Interviewer: What is the target, and where does the binder sit?

Designer: It is acetone carboxylase, possibly just one domain. An antibody Fv covers a helix, neighbouring strands and loops, a surface rich in aromatic side chains and arginines.

Interviewer: The target sequence is: MTAPVCSRAGCRDAATWLVRWRNPRIHSADRRKVWSACDAHVGYLRDYLAARDFPVEVVAYESGVAS

The starting Fv is: VH: EVKLVESGGGLVKLGGSLKLSCAASGFTFSKYAMSWVRQTPEKRLELVAAIDHNGGKTYYPDTVKGLFTISRDNAKNTLYLQMSRLKSEDTALYYCTRGLGKSYRVNIFDYWGQGTSVTVSS VL: DIVLTQSTSSLSASLGDRVTITCRASQDVDGFLSWYQQRPDGTVKLLIYYAIKLNSGVPSRFSGSGSGTDYSLTITNLEQEDIATYFCQQDFFNDSPTFGGGTKLEIK

Predicted starting complex, target first:
């Protein structure tokens, strides 16, 4: 199982992080959307979501172990 | 009532400079990100600058980066756009817009002014 | 850049009609899409944000739908005041939020 690719536009690096989030204005409390991120872009994606006051959680991506 | 009133538009020569202003009222100006959106003669809308609520961070698309400067004076409730080395493609109606939140990263524009017209003559 | 295509540039309908205006994105924008109304006098209002959320003060006859790359604005019970041009806009995580080309609505 290969790691997903970083979600930042134009990035082709393998993701080392998962960015879990939801939009509370339109999503139910149990909805979780996930973006993947490399080390260079995880901060960018987290800040993008946090600027909207969305709940966001960053966890390390581990192939089949912890995510 | 939220109100945004742009001024400073006009006719300017190629290569010239112009500074636009936007007077804001009816809300706590310093709590909101602000932006400039222009509409070309072809009616296309383009974001040209955005600024955080406190002026700390700005955003420009590549088309105007290094040529336009957005700024704000929160004591005067005024947003500015300094335009330099103007080109014919900068001819447009320039709208002042309020963002939905404090960050320039949230490009949802819940209030718009009437716009101020800029014509760049060759 | 994410290109938003509003395939219909002009649309005619009758008072009381239901119309749907579409917006297609060149890549998934994950619901980070807004709709604006520009009236003939140039006044612009935010109608819908996050694809489906109705902005405060906007009549409930306006609604948004869609996901991924395909989004729609639906207007029911068309009224004279709905004569306007409608723009979609995305602010997905790129450096330049972009707008669609607009769909001009006229009433017969």
């Amino acid at each position: 199982m290969t790691a997903p690719v970083c979600s930042r536009a134009g990035c082709r690096d393998a993701a080392t992080w998962l960015v879990r989030w939801r939009n509370p204005r339109i999503h139910s409390a149990d909805r979780r959307k996930v973006w993947s991120a490399c080390d260079a872009h995880v901060g960018y994606l987290r800040d993008y979501l946090a600027a909207r006051d969305f709940p966001v959680e960053v966890v390390a991506y581990e192939s089949g172990v912890a995510s | 009532e939220v109100k945004l009133v742009e001024s400073g538009g006009g006719l300017v020569k190629l290569g010239g400079s112009l500074k636009l202003s936007c007077a804001a009222s009816g809300f706590t100006f310093s709590k909101y990100a602000m932006s400039w959106v222009r509409q070309t003669p072809e009616k296309r809308l383009e974001l040209v600058a955005a600024i955080d609520h406190n002026g700390g961070k700005t955003y420009y698309p590549d088309t105007v980066k290094g040529l336009f400067t957005i700024s704000r004076d929160n004591a005067k409730n005024t947003l500015y756009l300094q335009m330099s080395r103007l080109k014919s493609e900068d001819t447009a109606l320039y709208y002042c817009t309020r963002g939905l939140g404090k960050s320039y990263r949230v490009n949802i524009f819940d209030y718009w002014g009437q716009g101020t017209s800029v014509t760049v003559s060759s | 850049d994410i290109v938003l295509t509003q395939s219909t540039s002009s649309l005619s309908a009758s008072l009381g009609d239901r119309v749907t205006i579409t917006c297609r994105a060149s890549q998934d924008v994950d619901g980070f899409l807004s709709w604006y109304q520009q009236r003939p006098d140039g006044t612009v209002k935010l109608l819908i944000y996050y694809a489906i959320k109705l902005n405060s003060g906007v009549p409930s006859r306006f609604s948004g739908s869609g996901s991924g790359t395909d989004y729609s604005l639906t207007i029911t019970n068309l009224e004279q005041e709905d004569i306007a041009t409608y723009f979609c806009q995305q602010d997905f995580f790129n450096d330049s939020p972009t707008f669609g080309g607009g769909t001009k609505l006229e009433i017969k």

How should I read the results?

Designer: All structures and outcomes are computed, and no experiment supports them. Numbering is sequential along each chain. Binder residues carry VH or VL, and unlabelled residues are the target's. Each step is compared with the parent, the best design so far.

Interviewer: What does VL Phe93Ala do in CDR-L3?

Designer: It scores above the starting design. The phenylalanine lies against target Ser7, Arg8, Trp35, Tyr44, Leu45 and Tyr48. Alanine still touches Trp35, while its backbone hydrogen-bonds to Arg8, Tyr48 and the backbone of Ala9. VL Asp95 also gains a hydrogen bond to Tyr44, though VH Arg105 loses some packing. Removing the ring probably lets the loop settle closer. This becomes the parent.

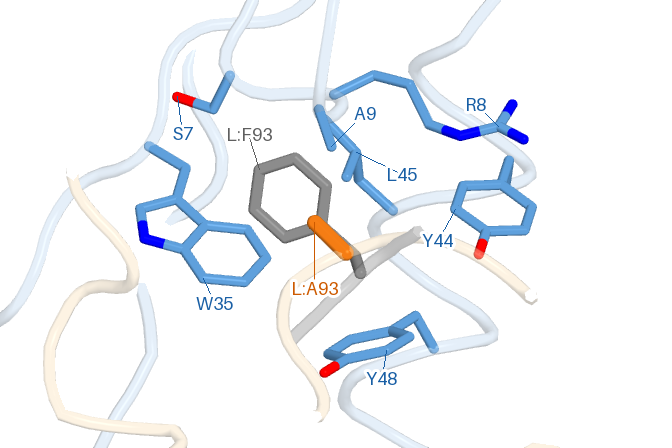
VL Phe93Ala, with the old side chain gray, the new one orange and target residues, including Arg8, Ala9, Trp35 and Tyr48, blue. Each close-up shows one of several predicted models, with close polar atoms joined by dashes; the description keeps to bonds found in a majority of the models.

Interviewer: And VL Lys53Phe, in CDR-L2?

Designer: It comes out behind in the prediction. Lysine rests on target Ile26, whereas phenylalanine rests on Arg25. A ring can pair well with arginine, but here that apparently doesn't repay the lost contact. Lysine stays.

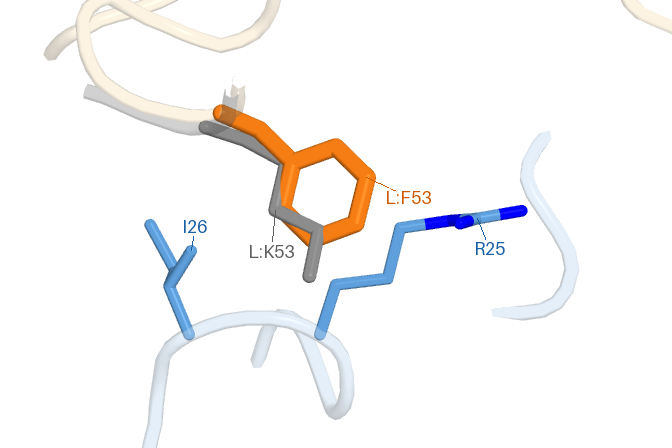
VL Lys53Phe with target Arg25 and Ile26.

Interviewer: What about VL Tyr50Met in the same loop?

Designer: It scores far below the parent. Tyrosine spans target Asn23, Arg25, Ile26 and Phe54. With methionine, the complex has no reliable predicted arrangement, so I can't describe new contacts. A flexible chain may be a poor substitute for a broad ring.

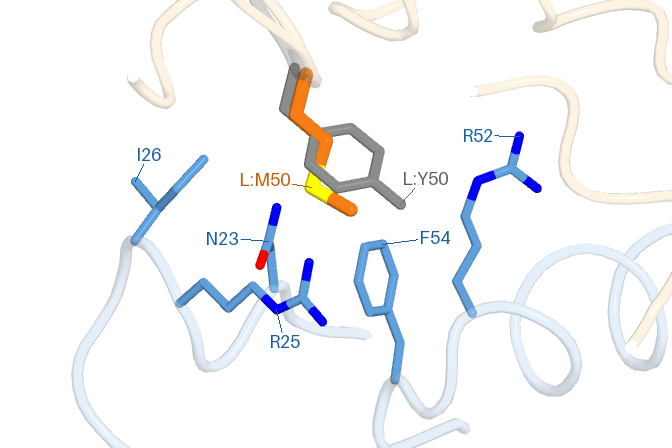
VL Tyr50Met with target Asn23, Arg25, Ile26, Arg52 and Phe54.

Interviewer: What happens with VL Ala93Gly?

Designer: That is predicted to be harmful. Glycine keeps the backbone hydrogen bond to target Tyr48 but loses those to Arg8 and Ala9, along with the Trp35 contact. Neighbouring residues gain backbone bonds, without making up the difference. Alanine stays, seemingly small enough to fit yet able to pack and steady the loop.

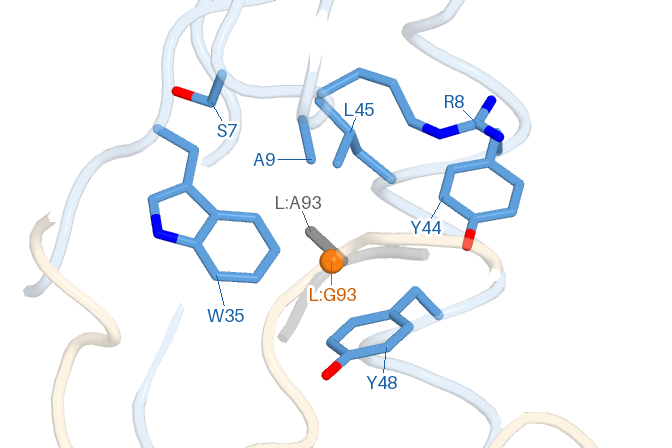
VL Ala93Gly with target Arg8, Ala9, Trp35, Tyr48 and neighbours.

Interviewer: Further along CDR-L3, how does VL Asp95Ser fare?

Designer: It scores below the parent. Aspartate hydrogen-bonds to target Tyr44, while serine finds no lasting partner, perhaps because it is shorter and uncharged. VL Ala93 gains packing on Tyr48 but loses its backbone bond to Ala9. The parent stands.

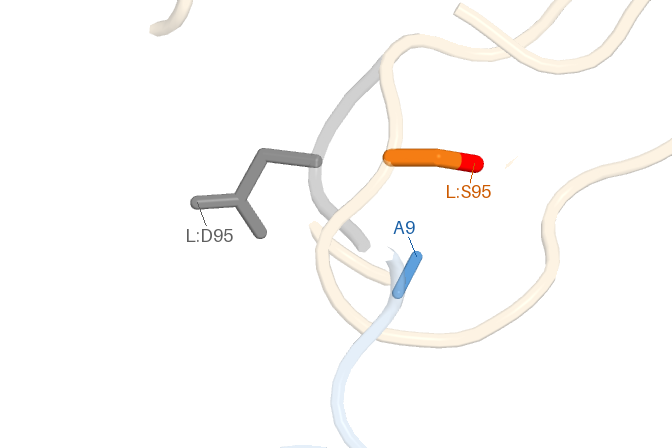
VL Asp95Ser near target Ala9, with the old binder laid onto the new pose.

Interviewer: And VL Phe92Tyr, also in CDR-L3?

Designer: It is predicted to stabilize the complex. Both rings lie against target Ala9 and Trp35, but tyrosine also hydrogen-bonds to the backbone of Ser7. Its hydroxyl plausibly adds a polar anchor at no cost in packing. The new parent carries VL Phe92Tyr+Phe93Ala.

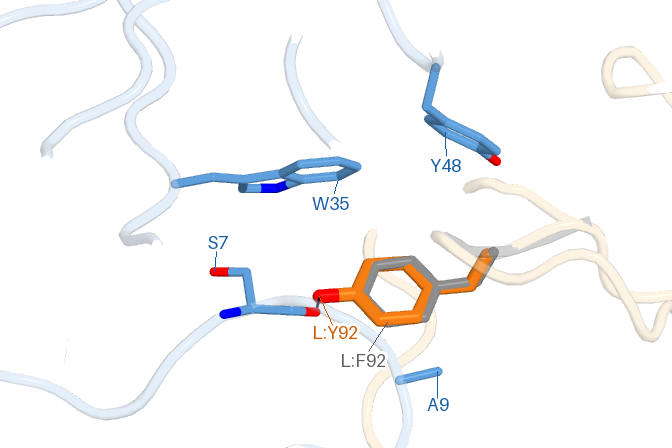
VL Phe92Tyr with target Ser7, Ala9, Trp35 and Tyr48.

Interviewer: What does VL Asp95Ser do on this parent?

Designer: Here it comes out far behind in the prediction. The bond to target Tyr44 goes again, VL Tyr92 loses Ser7 and Ala9, and VL Tyr49 loses Arg25. The change seems to unsettle contacts well beyond its own position, so aspartate stays.

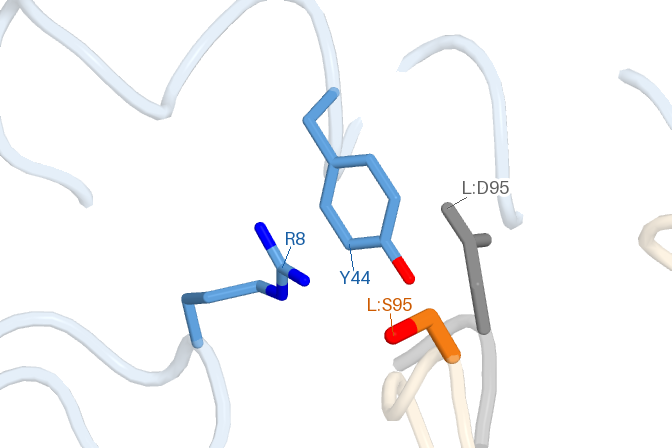
VL Asp95Ser with target Arg8 and Tyr44.

Interviewer: And a ring there, VL Asp95Phe?

Designer: That is predicted to destabilize the complex greatly. Phenylalanine touches target Ala9 instead of bonding to Tyr44, and VL Ala93 loses its backbone bond to Ala9. Taken with serine, this suggests that aspartate helps position the loop. The parent is unchanged.

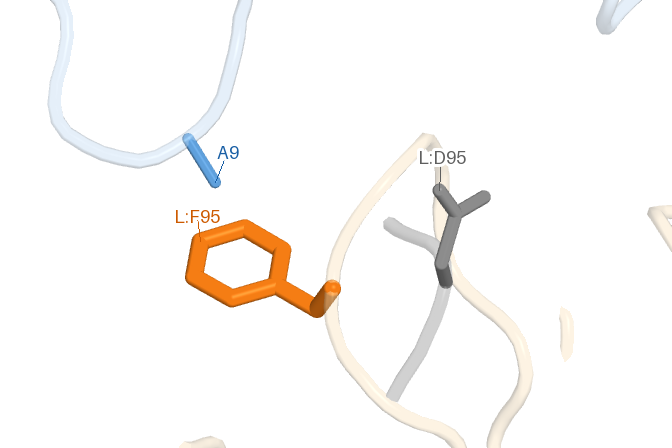
VL Asp95Phe near target Ala9, with the old binder laid onto the new pose.

Interviewer: Over in CDR-L1, what about VL Gln27Glu?

Designer: It scores level with the parent. Glutamine only grazes target Ala9 and Gly10, while glutamate hydrogen-bonds to the Gly10 backbone. At the interface's edge, water may compete for such a bond. The change isn't kept.

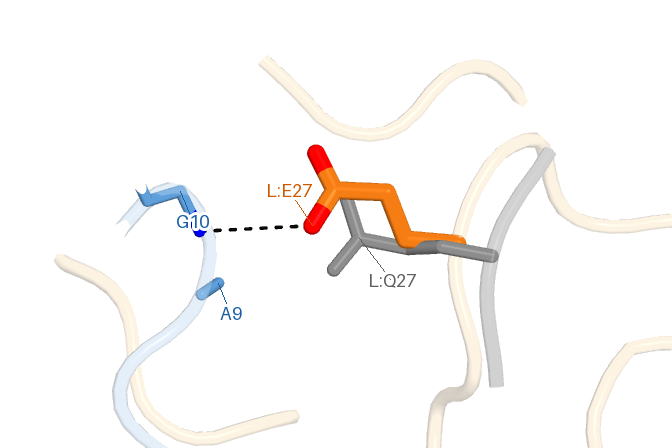
VL Gln27Glu with target Ala9 and Gly10.

Interviewer: How does the framework change VL Tyr49Gln turn out?

Designer: It is predicted to be harmless, with no gain either. Tyrosine leans on target Arg25, and glutamine makes no consistent contact. VL Tyr50 loses Asn23, but VL Lys53 picks up Arg25 and Ile26, which may compensate. The parent keeps tyrosine.

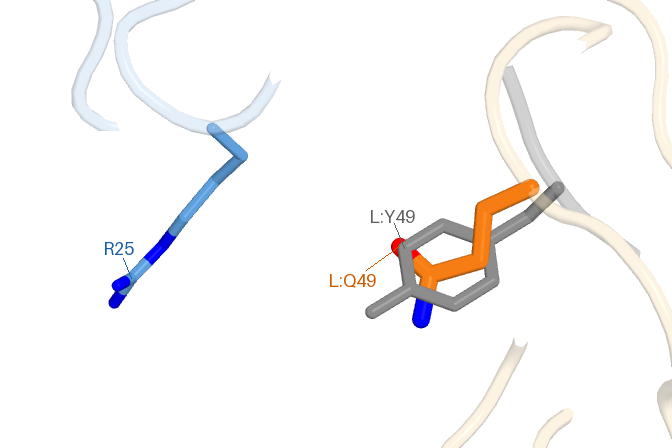
VL Tyr49Gln with target Arg25.

Interviewer: And next door, VL Tyr50Ala?

Designer: It is predicted to be very harmful. In this parent, tyrosine covers target Asn23, Ile26, Arg52 and Phe54. Alanine merely brushes the first two, and VL Tyr49 loses Arg25. Since methionine also fares badly, the ring's broad surface probably matters, and it stays.

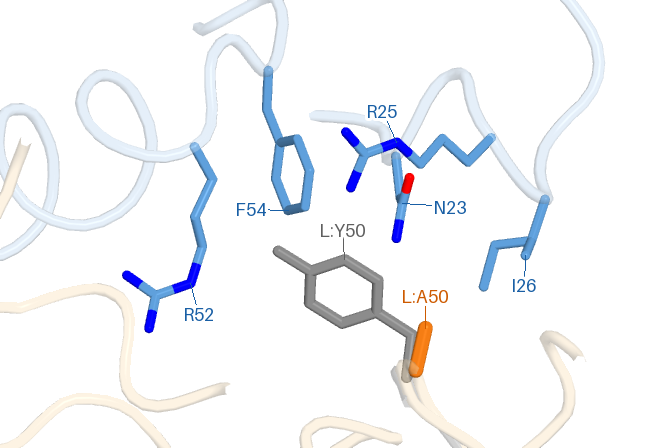
VL Tyr50Ala with target Asn23, Arg25, Ile26, Arg52 and Phe54.

Interviewer: What of VL Phe32Gln in CDR-L1?

Designer: It scores far below the parent. Phenylalanine nestles among target Trp21, Trp35, Tyr48 and Phe54, and with glutamine the prediction yields no trustworthy placement. A polar amide is likely ill suited to that aromatic cluster, so phenylalanine remains.

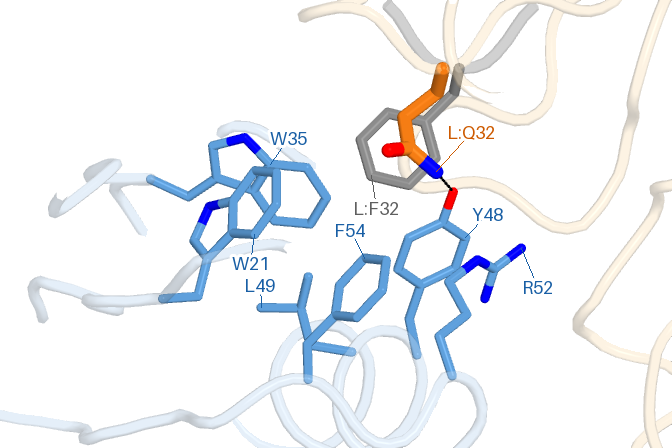
VL Phe32Gln with target Trp21, Trp35, Tyr48, Phe54 and neighbours.

Interviewer: Back in CDR-L3, what does VL Asp91Glu do?

Designer: It comes out even in the prediction. Either acid forms a salt bridge with target Arg52 and a backbone hydrogen bond to Tyr48. The extra length appears tolerated with the charge preserved, but the parent keeps aspartate.

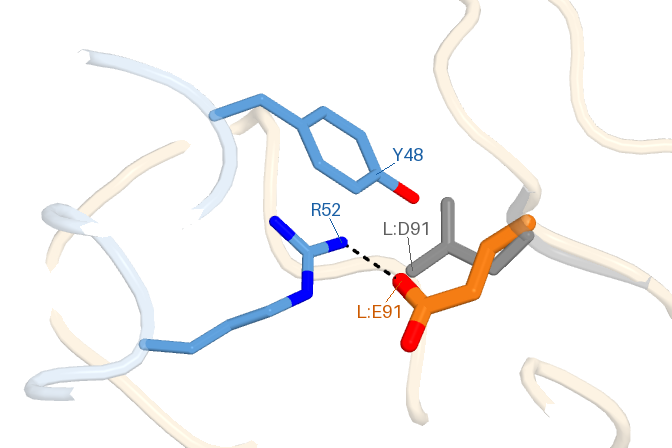
VL Asp91Glu with target Tyr48 and Arg52.

Interviewer: And VL Asn94Gly in that loop?

Designer: It comes out ahead in the prediction. Asparagine's contact with target Ala9 goes, the backbone bond to Tyr44 remains, and VL Ala93 gains packing on Tyr48. Glycine may let the loop turn more comfortably. VL Asp95 loses its Tyr44 bond, so that bond alone may not explain the earlier preference for aspartate. The parent is now VL Phe92Tyr+Phe93Ala+Asn94Gly.

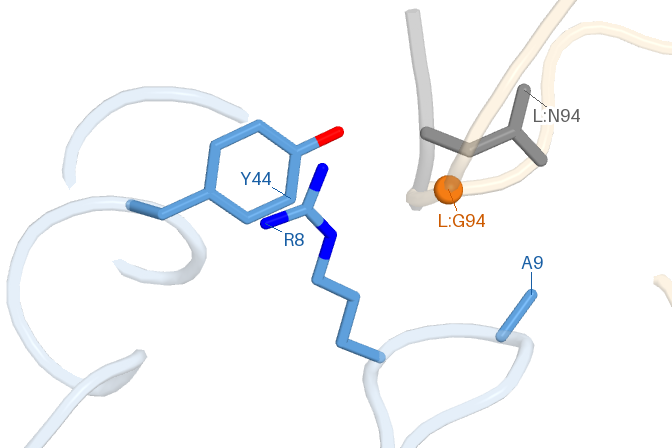
VL Asn94Gly with target Arg8, Ala9 and Tyr44.

Interviewer: In CDR-H3, what about VH Arg105Gly?

Designer: It scores about the same as the parent. Arginine lies against target Tyr44 and forms a salt bridge with Asp47. Glycine keeps only the backbone bond to Arg52, and some VL packing on Arg25 and Arg52 goes too. The contacts don't explain why this costs so little. The change isn't adopted.

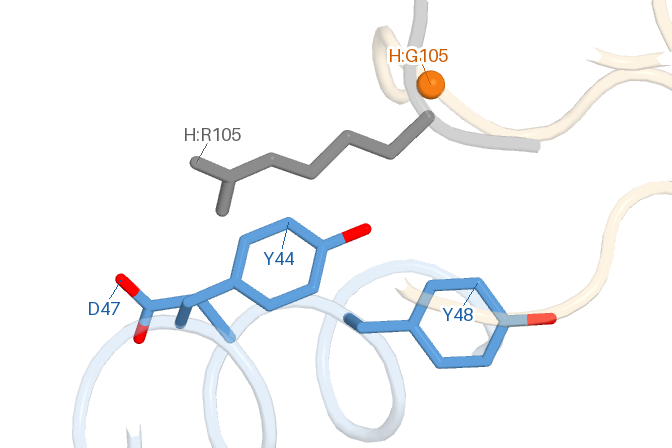
VH Arg105Gly with target Tyr44, Asp47 and Tyr48.

Interviewer: How does VL Gly94Arg fare?

Designer: It is predicted to destabilize the complex severely. Arginine touches target Ala9 but gives up the backbone bond to Tyr44, and VL Tyr49 loses Arg25. A long, positive side chain near Arg8 may distort a turn that suits glycine, which stays.

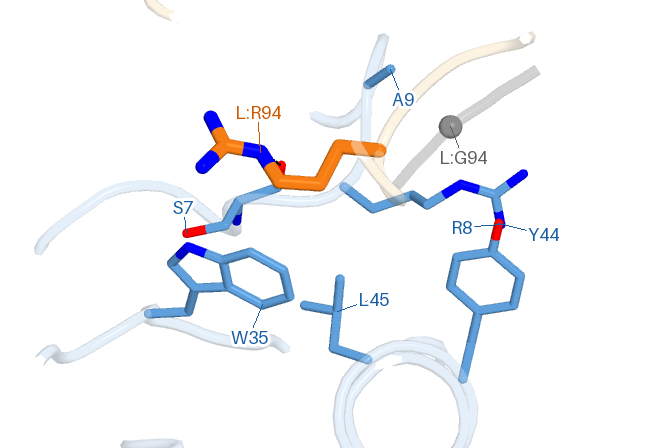
VL Gly94Arg with target Arg8, Ala9, Tyr44 and neighbours.

Interviewer: And VH Arg105Trp?

Designer: It is predicted to be neutral. Tryptophan trades the salt bridge for packing along target Tyr44, Asp47, Tyr48 and Ala51, retaining the backbone bond to Arg52, while some VL contacts slip. Arginine, glycine and tryptophan all share that bond, so it may matter more than the side chain. Arginine stays.

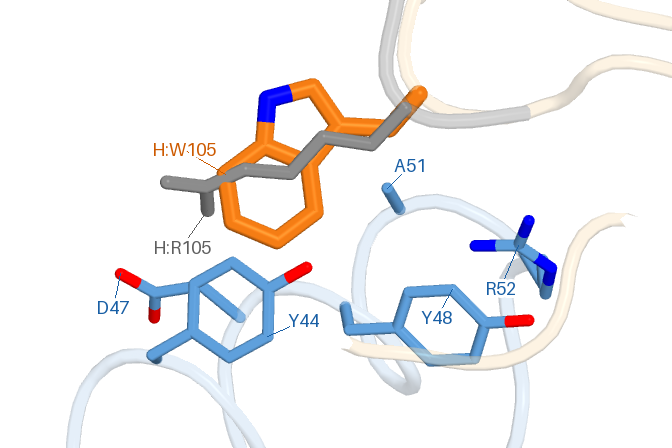
VH Arg105Trp with target Tyr44, Asp47, Tyr48, Ala51 and Arg52.

Interviewer: What about its neighbour, VH Val106Trp?

Designer: It comes out far behind in the prediction. Valine sits against target Ala51 and Arg52, whereas tryptophan holds no stable contact. VH Arg105 loses its backbone bond to Arg52, and VL Tyr49 loses Arg25. The ring is probably too bulky, so valine remains.

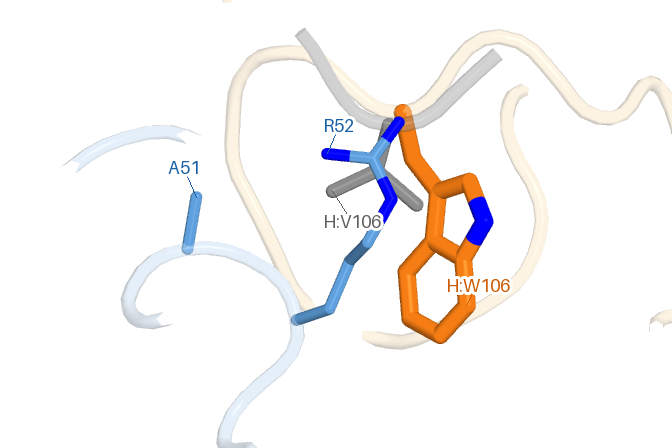
VH Val106Trp with target Ala51 and Arg52.

Interviewer: Which design is best overall?

Designer: VL Phe92Tyr+Phe93Ala+Asn94Gly, which scores far above the start and has a confidently predicted interface. Its sequence is: VH: EVKLVESGGGLVKLGGSLKLSCAASGFTFSKYAMSWVRQTPEKRLELVAAIDHNGGKTYYPDTVKGLFTISRDNAKNTLYLQMSRLKSEDTALYYCTRGLGKSYRVNIFDYWGQGTSVTVSS VL: DIVLTQSTSSLSASLGDRVTITCRASQDVDGFLSWYQQRPDGTVKLLIYYAIKLNSGVPSRFSGSGSGTDYSLTITNLEQEDIATYFCQQDYAGDSPTFGGGTKLEIK

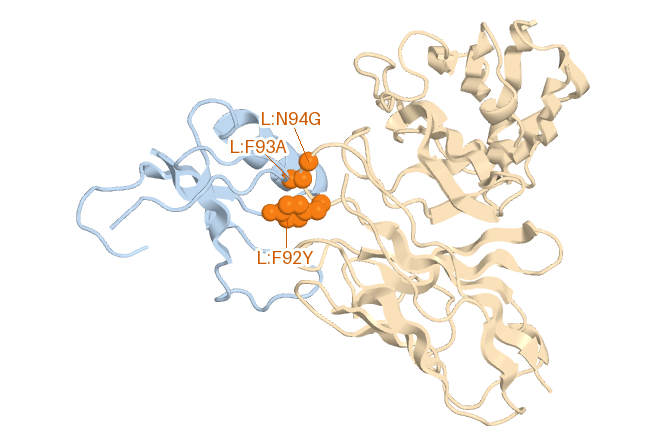
The whole final complex, with the target pale blue, the binder pale orange and side chains that differ from the start as orange spheres.

Interviewer: So what does this target want from a binder?

Designer: The predictions favor aromatic rings at VL Phe32, in the target's aromatic cluster, and at VL Tyr50, across Asn23, Arg25, Ile26, Arg52 and Phe54. In CDR-L3, they favor VL Tyr92 reaching the Ser7 backbone, then small residues, VL Ala93 and VL Gly94, whose backbones bond to Ala9, Tyr48 and Tyr44. They also favor keeping VL Asp95, VL Lys53 and a compact VH Val106.

Either acid at VL 91 pairs with Arg52, and VL Asp30 pairs with Lys33, though no step tests it. VL 27, VL 49 and VH 105 tolerate the changes tried. On these predictions, avoid removing the rings at VL 32 and VL 50, trimming VL 93 to glycine, or putting bulky side chains at VL 93 to 95 or VH 106.